Fitting a minibinder to 7,8-dihydroneopterin aldolase

How can a small protein grip a surface where greasy side chains lie among charged and polar ones? Covering nonpolar groups is generally favorable, but stripping water from their polar neighbors has a cost. This site on bacterial 7,8-dihydroneopterin aldolase, built from helices and loops, poses that problem to a 71-residue minibinder. All structures and outcomes here are computed predictions, not measurements, and real binding may differ.

Target: MDKIIVKNIKAYGYHGALTEENILGQNFYADVILYKDLQKAGLTDDLNKSISYVDVYYDVEDIIKNKRFKLIEALAEMIAHTLLVKYSIKKVKVKIRKPGAPINGNFDYVGVEITREVQDYEMD

Starting binder: MSVKEVAEESVRIFEESGSKKEMYQVIKSLNEEGRKELMTILITDPKVPDPAVAGISQVFLMVIKYNRDNQ

Backbone model:
């Protein structure tokens, strides 16, 4: 299935369960994948038949910068909701990386990766 | 209801009860363009609390799924 990729979006945010994280902040990194058939846009060279990755970039950046969640799971979920609704797509993948996680140890990052589809949103 | 009024009512419902069914009833009244506008309000309006944005957007996706399933 065709997809649009915006990888390694860096933004400074205040997400975290610890008070010092909410006060001091840190860098977060996001990868987003928007699943969409791209053939019509490609055959016609028509931006209106695709999705603006510039708009996607700023939507993700704005969410990381301006929202505050305790869990990066919640941050990822909010990004997924926004992309599914705003761009009228059926499937999205979101990965959040938190290299500055306050863990006394040696690692590159902690993170979450979620896949969400419109069909996942059943009323119980 | 206007889209702004739907947003305000959805926030009120979320904060008072959290009832997904009540929020669904308010949100389903919007047409497609109204639903896109609602999402933009939720993510950009500083008066909308972050937990409400997450909860309301989940219900929004339930509306979208229901409408797709019943076409």
């Amino acid at each position: 299935m065709d997809k649009i990729i915006v990888k390694n979006i860096k933004a400074y945010g205040y997400h975290g369960a610890l008070t010092e994280e909410n006060i001091l902040g840190q860098n977060f990194y996001a990868d987003v994948i928007l699943y969409k058939d791209l053939q019509k846009a490609g055959l016609t060279d028509d931006l209106n038949k695709s999705i603006s990755y510039v708009d996607v970039y700023y939507d993700v950046e704005d969410i990381i910068k301006n929202k505050r969640f305790k869990l990066i799971e919640a941050l990822a979920e909010m990004i997924a909701h926004t992309l599914l609704v705003k761009y009228s797509i059926k499937k999205v993948k979101v990965k959040i990386r938190k290299p500055g996680a306050p863990i006394n140890g040696n690692f590159d990052y902690v993170g979450v990766e979620i896949t969400r589809e419109v069909q996942d949103y059943e009323m119980d | 209801m206007s889209v702004k009024e739907v947003a305000e009512e959805s926030v009120r419902i979320f904060e008072e009860s959290g009832s997904k069914k009540e929020m669904y009833q308010v949100i389903k009244s919007l047409n497609e363009e109204g639903r896109k506008e609602l999402m933009t309000i939720l993510i950009t309006d500083p008066k909308v609390p972050d937990p409400a944005v997450a909860g309301i957007s989940q219900v929004f996706l339930m509306v979208i799924k229901y409408n797709r399933d019943n076409q």

Each mutant is made from the running best, initially the starting binder, and compared with it. Substitutions always belong to the binder.

Problem: What do M39E and V53D do together?

Solution: Predicted binding is weaker. M39, in binder helix 3, originally rests on target T82 and V85, and V53, in helix 4, on target M78. The mutant cannot be placed reliably. Burying carboxylates is probably costly, though neither substitution is isolated.

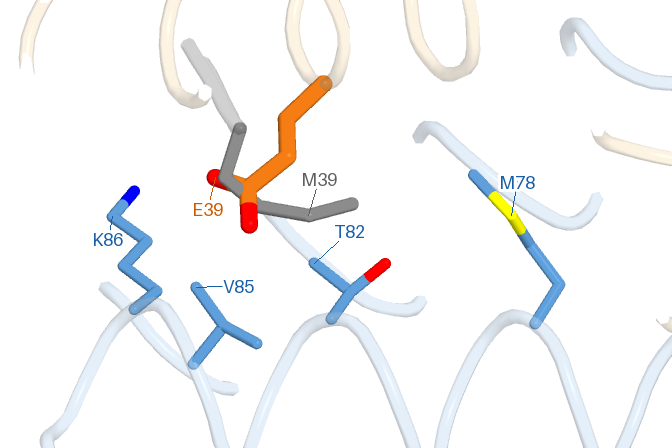
M39E near target M78, T82, V85 and K86, with the old side chain gray, the new one orange and target residues blue. Dashes in these pictures mark polar contacts in a single prediction; a bond that most other predictions lack is treated as absent in the text.

Problem: How does M39I, which keeps the position nonpolar, fare?

Solution: Predicted affinity is lower. The binder's placement is uncertain, but branched isoleucine may fail to reach target T82 and V85 as flexible methionine does.

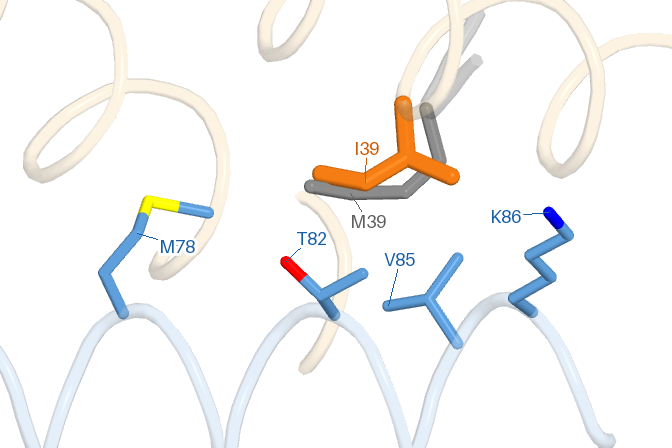
M39I beside target M78, T82, V85 and K86.

Problem: What follows from L42Y in helix 3?

Solution: The mutant has weaker predicted binding. Leucine only grazes target K67, and tyrosine yields no dependable complex, so the contacts leave this unexplained.

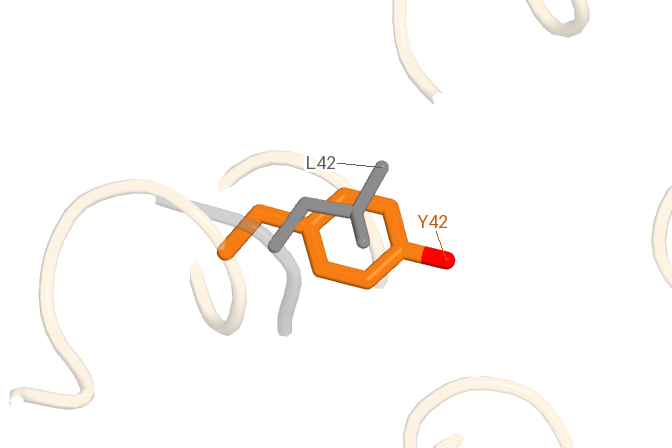
L42Y, with no target residue near enough to draw.

Problem: What happens with two aromatic substitutions, M39F and R68W?

Solution: Predicted affinity is lower. The pair replaces the methionine against target T82 and V85 and a helix 4 arginine that skims target V118. The rigid rings may fit poorly, but their positions and separate effects are unresolved.

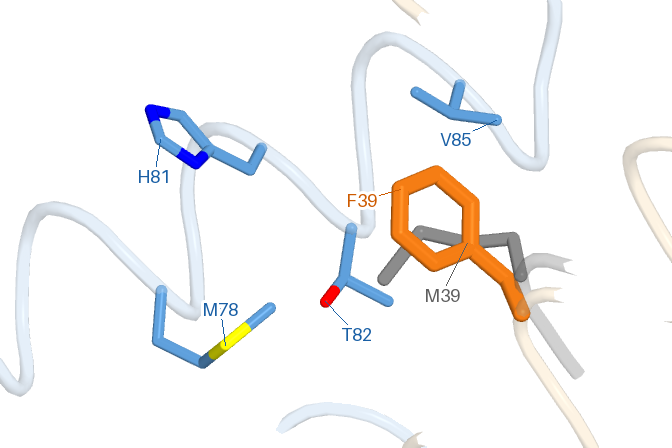
M39F with target M78, H81, T82 and V85.

Problem: Does I64F in helix 4 change anything?

Solution: It makes predicted binding weaker. Isoleucine sits against target V85, where phenylalanine may be too bulky, although no trustworthy arrangement emerges to confirm this.

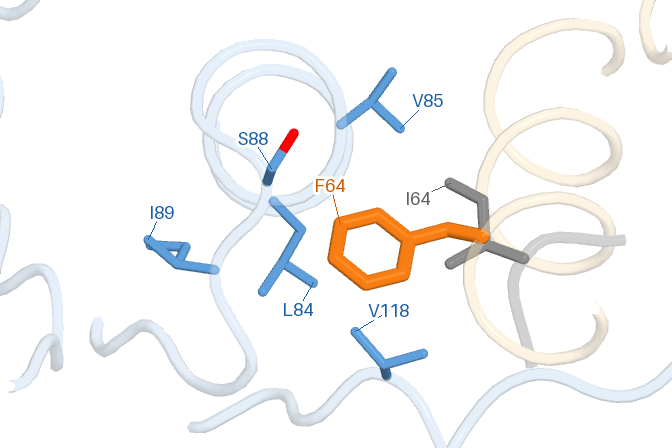
I64F among target L84, V85, S88, I89 and V118.

Problem: What is the effect of L61D, also in helix 4?

Solution: Predicted affinity is far lower. Leucine nestles among target H81, L84, V85 and Y121, whereas the mutant finds no clear docking position. Aspartate probably sacrifices that packing and puts a charge where little water can reach it.

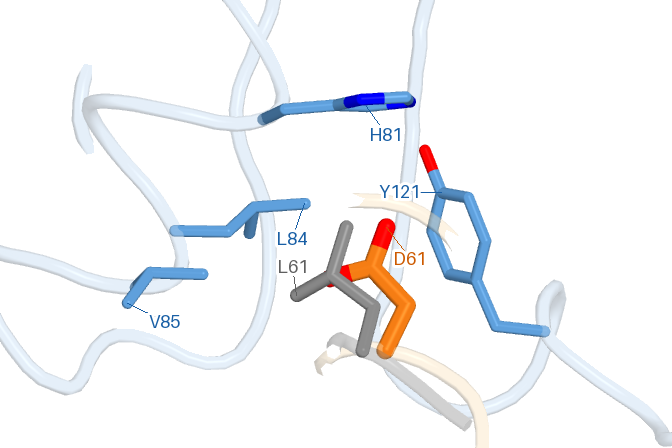
L61D, overlaid on the earlier design's pose, with target H81, L84, V85 and Y121.

Problem: How does K36N in helix 3 compare?

Solution: Predicted binding is weaker. This lysine has no consistent target partner and the mutant's placement is doubtful, so contacts offer no explanation. Asparagine's poorer tendency to form helices may contribute.

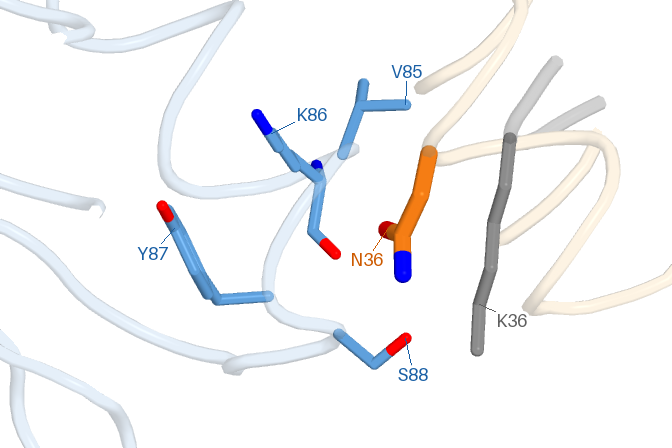
K36N near target V85, K86, Y87 and S88.

Problem: What does V53A do?

Solution: Predicted binding is far stronger, and this becomes the running best. Alanine keeps valine's contact with target M78, while binder D50 gains target F69 and binder K65 gains target Y121. The smaller side chain may let helix 4 settle more snugly, and alanine also suits helices better.

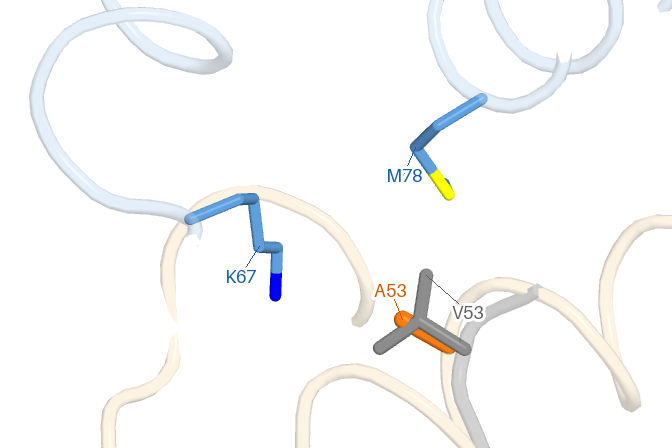
V53A beside target K67 and M78.

Problem: What comes of pairing A54L and R68L in helix 4?

Solution: Predicted affinity is higher, and both are carried forward. A54 only brushes target F69, M78 and H81, whereas L54 lies against target F69, A74, E77 and M78. Binder R68, which in the running best meets target Q119, becomes a leucine lightly touching target K90 and V118. The added packing at 54 is a plausible cause, but neither substitution is tested alone.

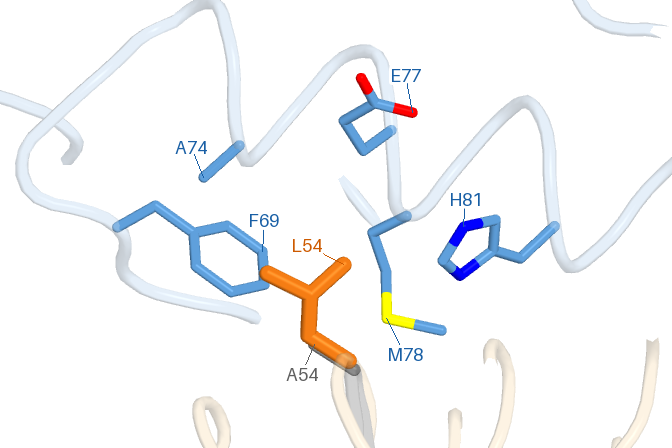
A54L among target F69, A74, E77, M78 and H81.

Problem: How do D50W and L61M, both in helix 4, perform together?

Solution: The pair gives far weaker predicted binding. Tryptophan retains contact with target F69 but loses aspartate's packing and salt bridge with target K67, and its hydrogen bond to the target R68 backbone. M61 keeps leucine's partners and adds target V118. Among other shifts, binder L54 trades target F69 and A74 for H81, and binder K65 loses packing against target E122. The large ring may displace the helix, though either substitution could contribute.

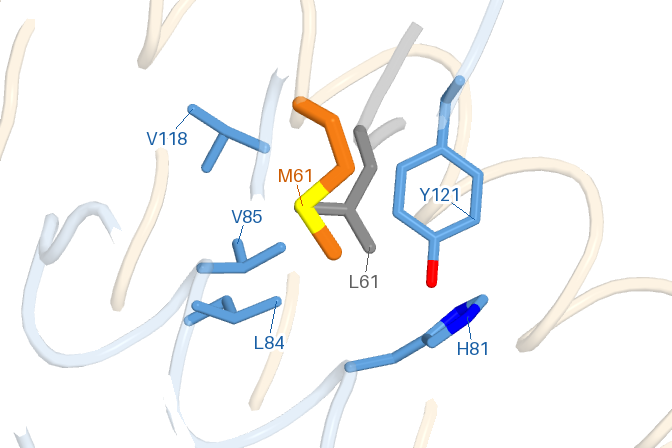
L61M with target H81, L84, V85, V118 and Y121.

Problem: What does Y24F in helix 2 change?

Solution: Predicted affinity is about the same, and Y24 stays. Either ring leans on target M123, suggesting that the hydroxyl matters little.

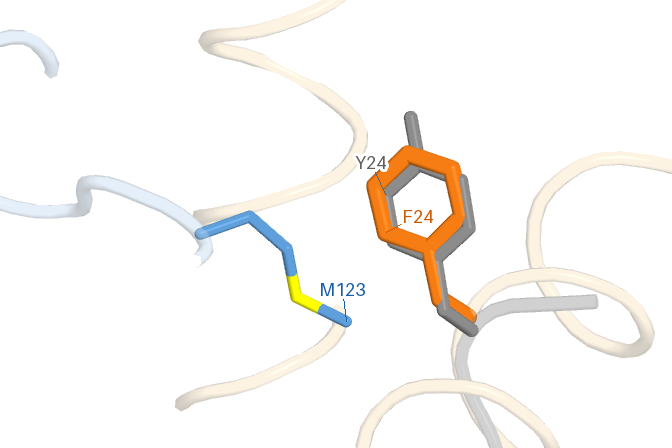
Y24F next to target M123.

Problem: Where does F60I in helix 4 lead?

Solution: To stronger predicted binding and a new running best. Both side chains contact target V85, but binder K36 now lies against target K86 and hydrogen bonds to target S88. The more compact isoleucine may allow helix 3 to approach more closely.

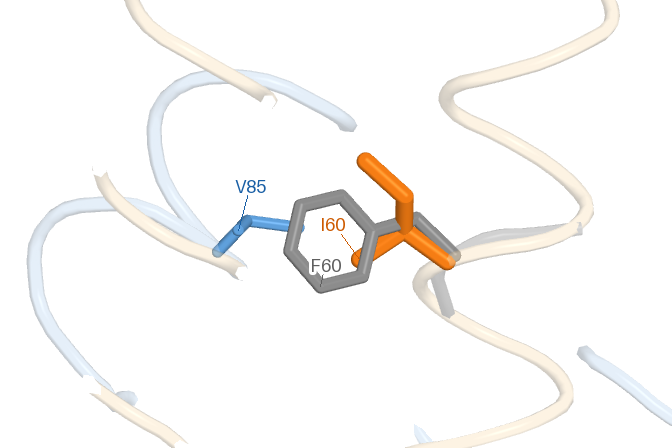
F60I beside target V85.

Problem: How does the binder respond to D50S?

Solution: Predicted binding is essentially unchanged, so D50 remains. Serine gives up the salt bridge but keeps contact with target K67 and F69 and the hydrogen bond to the target R68 backbone. A new hydrogen bond from the binder V48 backbone to target K67 may compensate.

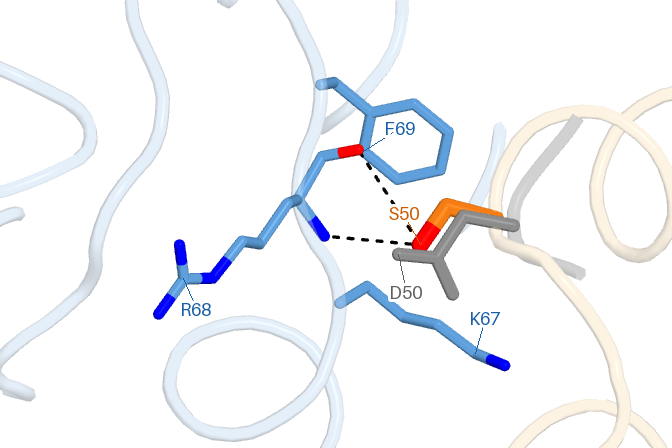
D50S with target K67, R68 and F69.

Problem: What does L61M do alone?

Solution: Predicted affinity holds about level, and L61 is kept. Methionine preserves the contacts with target H81, L84, V85 and Y121. It and binder I64 both gain target V118, while binder M62 loses target E122. This points to D50W as the likely trouble in the earlier pair, although the binder now also carries F60I.

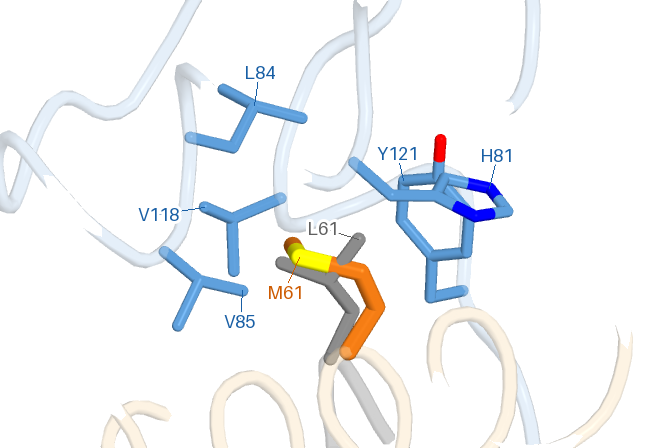
L61M among target H81, L84, V85, V118 and Y121.

Problem: What results from A53S with L54E?

Solution: Predicted binding is far weaker. A53 and L54 both cover target M78, and L54 also reaches target F69, A74 and E77. No convincing complex forms with the polar replacements. They probably suit this largely nonpolar patch poorly, and glutamate may repel target E77, but their effects cannot be separated.

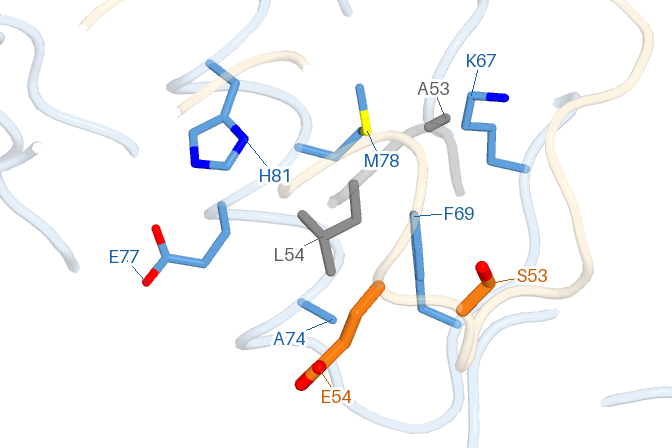
A53S and L54E, overlaid on the earlier design's pose, with target F69, A74, E77 and M78.

Problem: How does I43V in helix 3 turn out?

Solution: Predicted affinity is much the same, and I43 stays. Valine still touches target I63 but no longer T82, and binder Q58 loses target H81. Those lost contacts appear to contribute little.

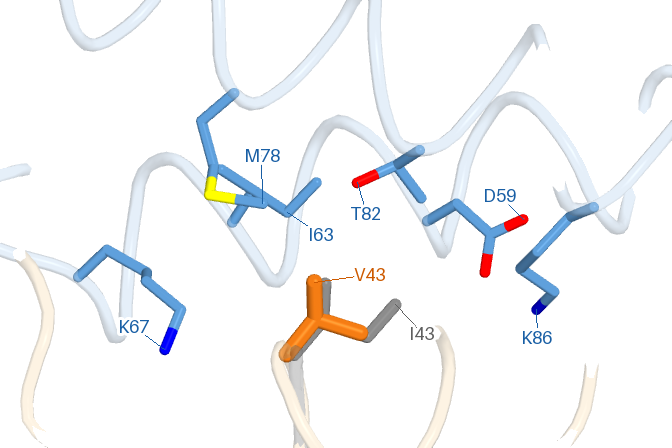
I43V near target I63, K67, M78 and T82.

The best design overall carries V53A, A54L, F60I and R68L, and its predicted binding is far stronger than the starting binder's.

Final binder: MSVKEVAEESVRIFEESGSKKEMYQVIKSLNEEGRKELMTILITDPKVPDPAALGISQVILMVIKYNLDNQ

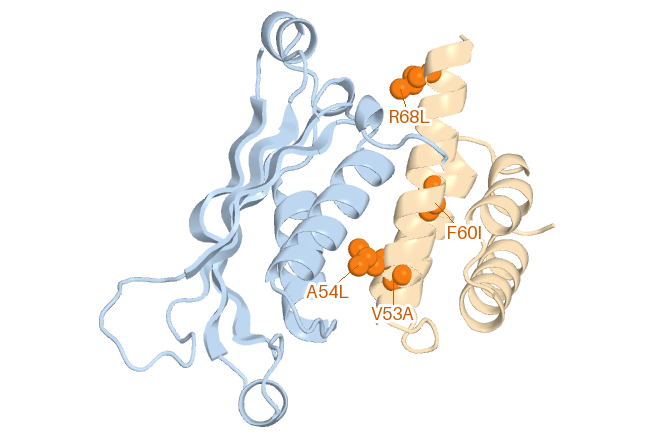
The whole final complex, with the target pale blue, the binder pale orange and side chains that differ from the start as orange spheres.

The predictions favor a binder whose helix 4 lays closely fitted nonpolar side chains along this target. They prefer small alanine at 53 against target M78, and leucine at 54 across target F69, A74 and M78, though that leucine is only tested alongside R68L. Around target V85, they favor isoleucine over phenylalanine at binder positions 60 and 64, leucine or methionine at 61, and methionine at 39 from helix 3.

Toward the edges, the predictions favor a small polar residue at binder position 50, aspartate or serine, that can hydrogen bond to the target R68 backbone, and lysine over asparagine at binder position 36. Binder position 24 accepts tyrosine or phenylalanine, and 43 accepts isoleucine or valine. The clearest thing to avoid is aspartate at 61. Isoleucine at 39 and tyrosine at 42 are also disfavored, and the paired substitutions caution against acidic residues at 39, 53 and 54 and a bulky ring at 50.